# Designing a nanobody against a Streptomyces crystallin-domain protein

The target is a beta/gamma crystallin 'Greek key' domain-containing protein from Streptomyces: MRIRRTLRTAITSTVMTGVFVLGTGVASASSFLSWEGPQNTGRAKEVFACGCNNIDPNFRAAYRFKHTGQDATMYNQDNCQGQSHFTFHGSQESRDPFGWRSVFFHC

The starting nanobody, numbered sequentially rather than by an antibody scheme: EVQLVESGGGVVQPGGSLRLSCAASGFTISDYDMSWVRQAPGKGPEWVSWIRGSDGKTFYADSVKGRFTISRDNSKNTLYLQMNSLRPEDTALYYCARDSGLPGPFPYDYSSQGTLVTVSS

All structures and all effects on binding are computed, not measured.

## 1. Trp50→Lys and Arg52→Thr

Q: What happens when the binder takes Trp50→Lys and Arg52→Thr at the start of CDR2, its second binding loop?

A: Predicted binding is sharply reduced, and the starting nanobody remains the working design. Trp50 lies against the target's Gly37, Pro38, Ala61 and Pro97, while Arg52 hydrogen-bonds to the target backbone at Glu36 and Asn58. The mutant cannot be placed reliably on the target, and either swap could be responsible.

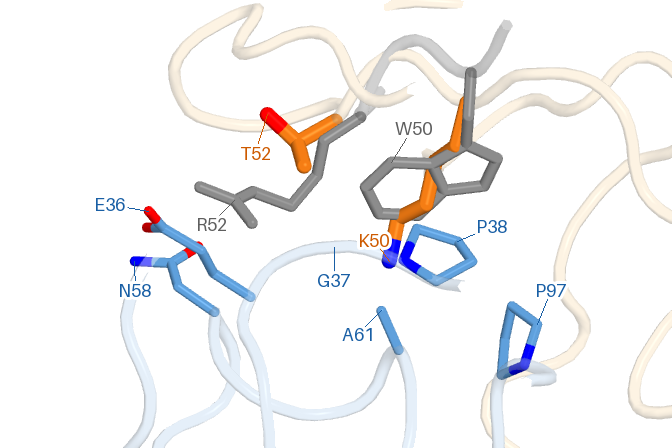
Trp50→Lys and Arg52→Thr, with old side chains gray, new ones orange, and target residues Glu36, Gly37, Pro38, Asn58, Ala61 and Pro97 blue. In every panel, a dashed line is a polar contact in that particular model; only those that persist from model to model count as bonds in the text.

## 2. Pro103→Tyr

Q: How does Pro103→Tyr fare in the binder's third loop, CDR3?

A: Predicted binding is essentially unchanged, so proline stays. Pro103 rests on the target's His85, whereas tyrosine only grazes target Gly99. Neither contact appears decisive.

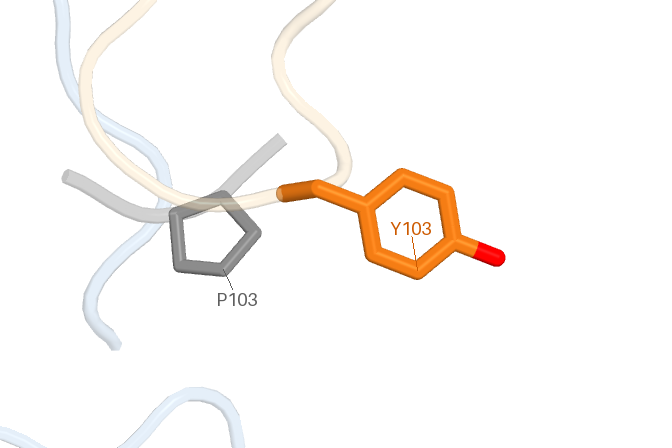
Pro103→Tyr, with the old binder laid onto the new pose and no target residue near enough to draw.

## 3. Ser54→Arg and Phe59→Ile

Q: What do Ser54→Arg, within CDR2, and Phe59→Ile, at its far end, do together?

A: They are expected to hurt, and neither is kept. Ser54 only brushes the target's Asn58, but Phe59 covers target Glu36, Gly37, Thr41 and Gly42. No dependable pose emerges for the mutant. Branched isoleucine may fit this patch less well than a flat ring, although the arginine could also contribute.

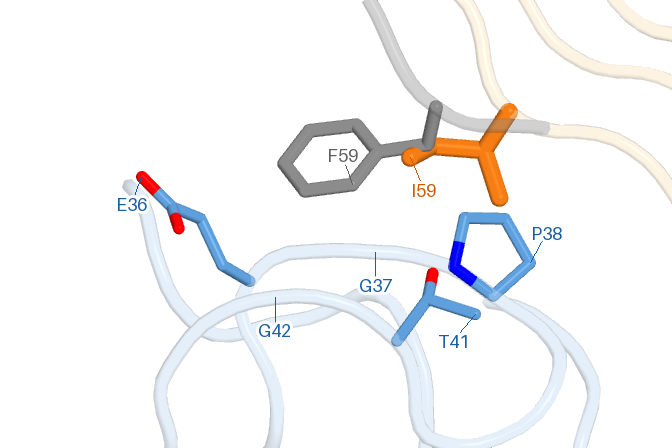
Phe59→Ile beside target Glu36, Gly37, Pro38, Thr41 and Gly42.

## 4. Asp55→Phe, Phe59→Ile and Gly104→Arg

Q: Suppose Phe59→Ile comes instead with Asp55→Phe in CDR2 and Gly104→Arg in CDR3. What follows?

A: This mutant comes out far behind in the prediction and is dropped. In the working design, Asp55 skims target Asn58 and Gly104 has no steady partner; the mutant's placement is uncertain. Phe59's ring is lost again, and the steeper fall suggests that the bulky accompanying swaps add a cost.

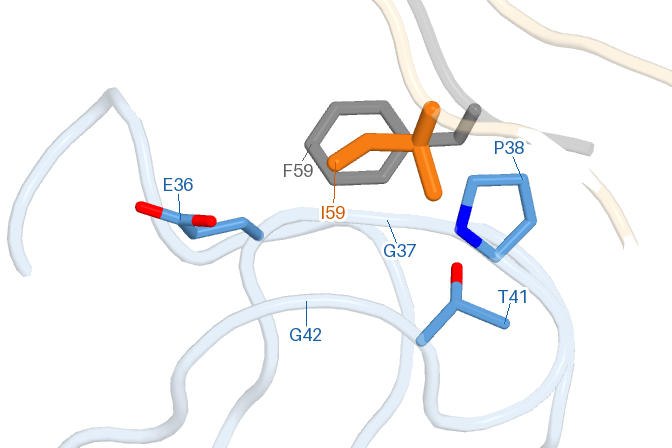
Phe59→Ile with the target's Glu36, Gly37, Pro38, Thr41 and Gly42.

## 5. Asp99→Ser

Q: What is the effect of Asp99→Ser at the base of CDR3?

A: The prediction is about level, and the working design keeps Asp99. Both side chains make only glancing contact with the target's Pro97, so the negative charge here seems to matter little.

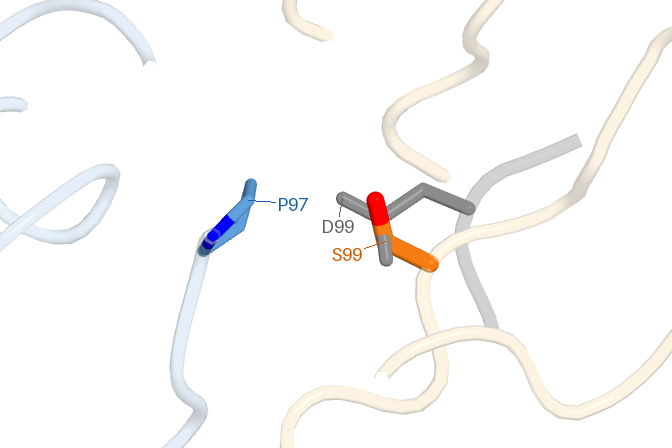
Asp99→Ser near target Pro97.

## 6. Phe59→Ser

Q: How does the binder respond to Phe59→Ser alone?

A: Predicted binding is greatly reduced, so Phe59 stays. The ring's packing on target Glu36, Gly37, Thr41 and Gly42 gives way to a complex that cannot be modelled with confidence. This single swap isolates the position. Glycines leave the target's backbone exposed, and an aromatic face can probably cover it in a way that small, polar serine cannot.

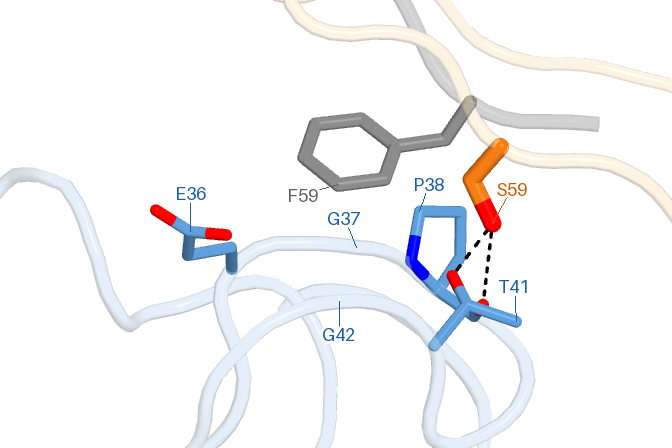
Phe59→Ser facing target Glu36, Gly37, Pro38, Thr41 and Gly42.

## 7. Phe59→His, Pro103→Val and Gly104→Asp

Q: What about Phe59→His, combined with Pro103→Val and Gly104→Asp in CDR3?

A: The combination falls behind in the prediction and is set aside. It alters both Phe59's contact around target Gly37 and Pro103's contact with target His85, leaving no trustworthy pose. Histidine is flat but smaller and more polar than phenylalanine, which may matter, though the swaps cannot be separated.

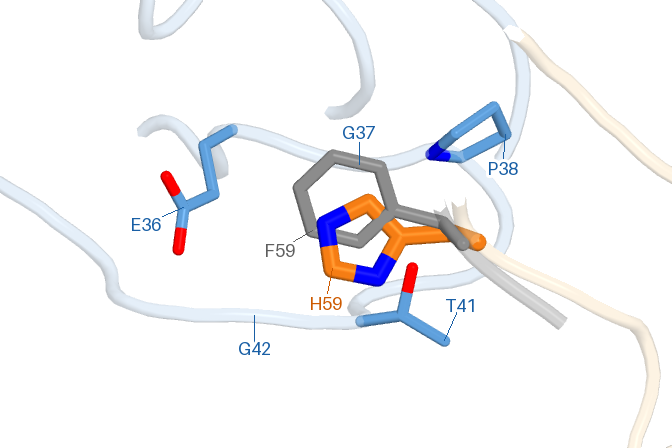
Phe59→His alongside target Glu36, Gly37, Pro38, Thr41 and Gly42.

## 8. Trp50→Asp

Q: With the binder's Arg52 left in place, what does Trp50→Asp do?

A: It is expected to hurt badly, and tryptophan is retained. The broad indole ring suits the largely nonpolar surface of target Gly37, Pro38, Ala61 and Pro97, and with aspartate no convincing pose is found. Lost packing and a charge against that surface are likely causes, and both could also apply to the earlier lysine.

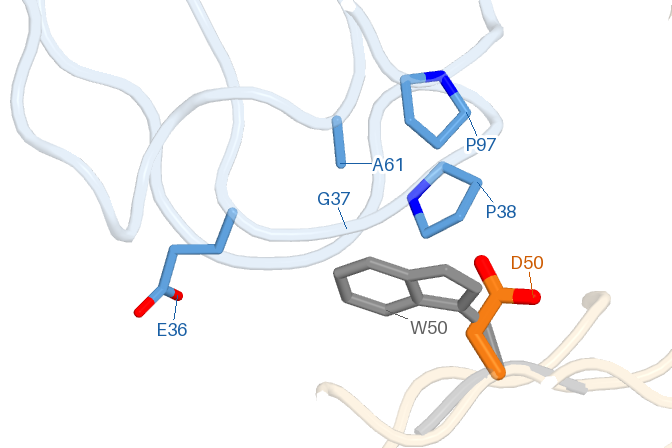
Trp50→Asp, laid onto the earlier design's pose, with target Glu36, Gly37, Pro38, Ala61 and Pro97.

## 9. Lys57→Glu and Phe59→Tyr

Q: Where do Lys57→Glu and Phe59→Tyr, both late in CDR2, leave the binder?

A: Predicted binding is reduced, and both swaps are discarded. Lys57 forms a salt bridge with target Glu36, despite the like charge of target Arg43 nearby, and Phe59 packs on the same loop. The mutant has no well-defined pose. Glutamate plausibly repels Glu36, but tyrosine's added hydroxyl is not tested separately and may share the blame.

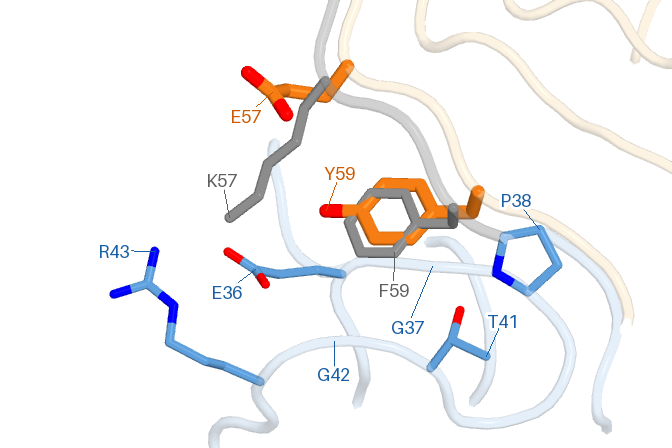
Lys57→Glu and Phe59→Tyr with target Glu36, Gly37, Pro38, Thr41, Gly42 and Arg43.

## 10. Asp33→Ser

Q: What comes of Asp33→Ser in the binder's first loop, CDR1?

A: Predicted binding is improved, and this mutant becomes the working design. Neither residue holds a steady contact with the target. Elsewhere, however, binder Ser54 gains a hydrogen bond to target Asn58, and binder Asp99 settles against target Pro97. The effect looks indirect, perhaps because removing a charge lets the neighbouring loops adjust.

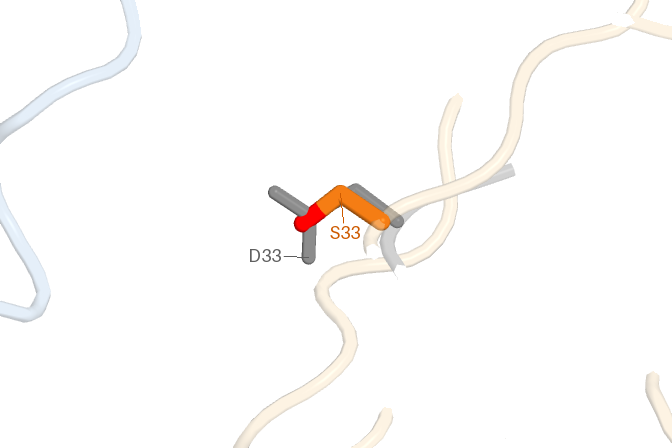
Asp33→Ser, with no target residue close enough to show.

## 11. Ser54→Asn, Gly104→His and Pro107→Asp

Q: How does Ser54→Asn in CDR2 perform with Gly104→His and Pro107→Asp in CDR3?

A: The mutant comes out behind in the prediction and is not adopted. Before the swaps, Ser54 hydrogen-bonds to target Asn58, Pro107 leans on target Asp96 and Pro97, and Gly104 has no lasting contact. Afterwards the pose is unreliable. Repulsion between the new aspartate and target Asp96 is one possible cause among several.

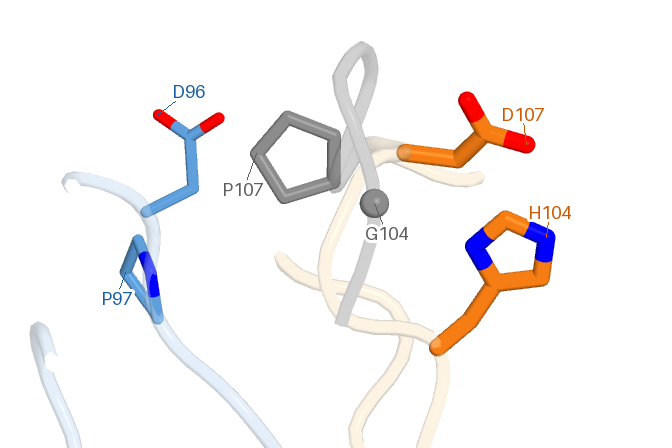
Gly104→His and Pro107→Asp, laid onto the earlier design's pose, with target Asp96 and Pro97.

## 12. Arg52→His

Q: Back in CDR2, what does Arg52→His do by itself?

A: The swap is expected to hurt, so arginine stays. Histidine still lies against target Asn58, but the hydrogen bonds to the backbone of Glu36 and Asn58 disappear. It is probably too short to reach the carbonyl oxygens that arginine engages.

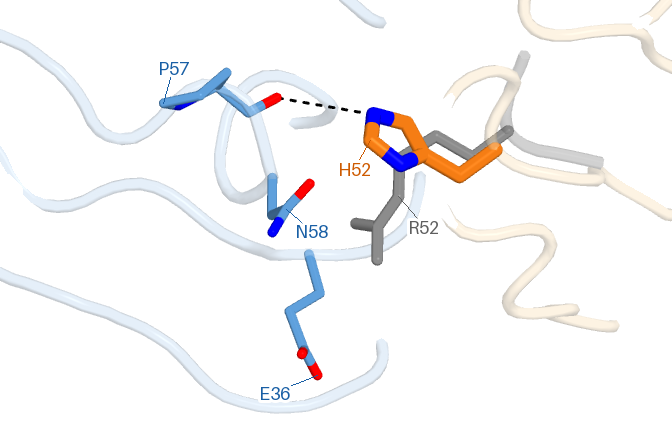
Arg52→His near target Glu36, Pro57 and Asn58.

## 13. Arg52→Lys

Q: And what of Arg52→Lys at the same position?

A: Predicted binding is severely reduced, and Arg52 is again retained. The bonded arrangement at target Glu36 and Asn58 gives way to an uncertain pose. Since lysine is also positive, charge alone seems insufficient. Arginine's flat guanidinium group, able to donate hydrogen bonds across a wide span, is the likelier requirement.

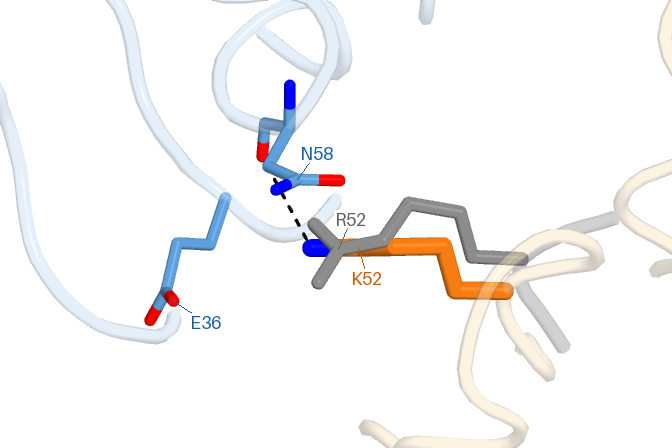
Arg52→Lys with target Glu36 and Asn58.

## 14. Asp55→Asn and Pro107→His

Q: What results from pairing Asp55→Asn in CDR2 with Pro107→His in CDR3?

A: The pair comes out ahead in the prediction and joins the working design. Asn55, like aspartate, merely brushes target Asn58. His107 gives up proline's packing on target Asp96 and Pro97 without finding a steady partner. Binder Ser54 also loses its hydrogen bond to Asn58, and binder Asp99 its packing on Pro97. The contacts do not explain the gain, and neither swap can be credited alone.

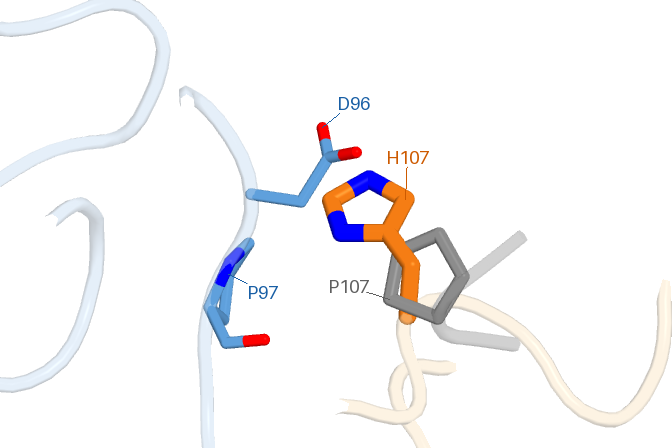
Pro107→His beside target Asp96 and Pro97.

## 15. Lys57→Arg, Leu102→Gly and Phe106→Arg

Q: How does Lys57→Arg in CDR2 fare with Leu102→Gly and Phe106→Arg in CDR3?

A: Together they are expected to help, and all are carried forward. Arg57 preserves the salt bridge to target Glu36, and position 102 still only grazes target Gly99. Where Phe106 scarcely reaches target Pro97, Arg106 lies along Pro97 and Phe98 and hydrogen-bonds to the latter's backbone. Arginine's long stem and polar tip may suit this loop, though no mutant isolates that swap.

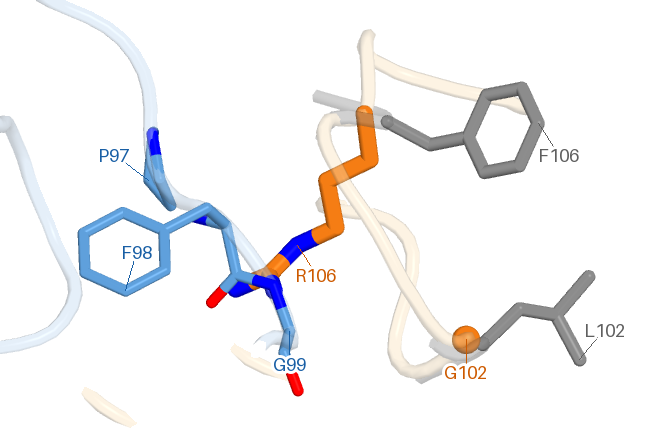
Phe106→Arg and Leu102→Gly with target Pro97, Phe98 and Gly99.

## 16. Gly101→Val

Q: What does Gly101→Val do within CDR3?

A: Predicted binding is improved, and valine enters the working design. Neither residue touches the target consistently. Nearby, binder Pro103 regains its packing on target His85, while binder Gly104 loses a backbone hydrogen bond to target Asn76. Valine allows fewer backbone shapes than glycine, so it may act by reshaping the loop.

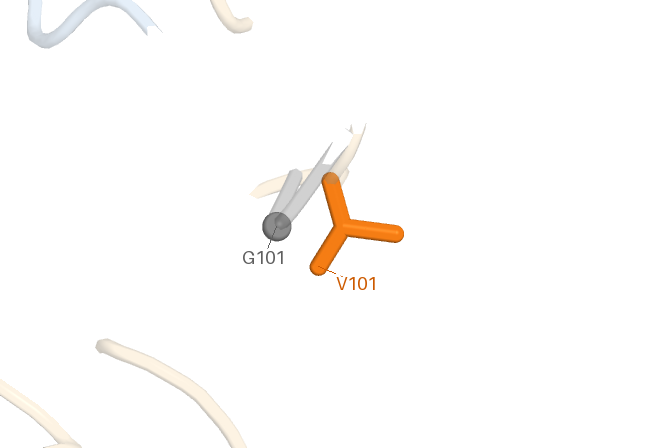
Gly101→Val, with no target residue within drawing distance.

## What this target wants

The best design overall comes out far ahead of the start in the prediction: EVQLVESGGGVVQPGGSLRLSCAASGFTISDYSMSWVRQAPGKGPEWVSWIRGSNGRTFYADSVKGRFTISRDNSKNTLYLQMNSLRPEDTALYYCARDSVGPGPRHYDYSSQGTLVTVSS

It carries Asp33→Ser, Asp55→Asn, Lys57→Arg, Gly101→Val, Leu102→Gly, Phe106→Arg and Pro107→His, and its interface is modelled with confidence.

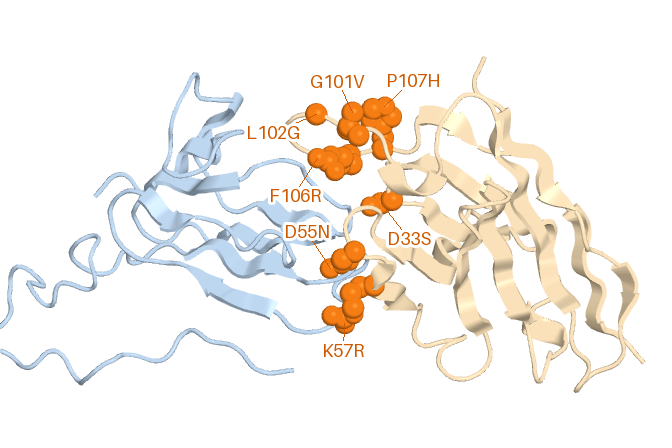
The whole final complex, with the target pale blue, the binder pale orange and side chains that differ from the start as orange spheres.

The predictions favor aromatic faces against the target loop running from Glu36 to Gly42. Binder Trp50 and Phe59 supply them, together with Trp47, which is never swapped. They also favor arginine at binder position 52, bonding to the target backbone at Glu36 and Asn58, and probably a positive side chain at 57 to pair with Glu36. In the final model, binder Asn55 adds a hydrogen bond to target Asn58.

CDR3 appears more adaptable. Its Pro103 rests on target Asn76 and His85, and its Pro105 on target Trp100. Binder Gly104 and Arg106 bond backbone to backbone with target Gly99 and Pro97 respectively, and Arg106 also packs against Pro97 and Phe98. Away from direct contact, the predictions favor serine at binder position 33 and valine at 101.

They disfavor small or charged replacements for the binder's rings at 50 and 59, and histidine or even lysine at 52. Less certainly, since the evidence comes from combined swaps, they also disfavor acidic side chains at 57 and 107, near the target's own Glu36 and Asp96.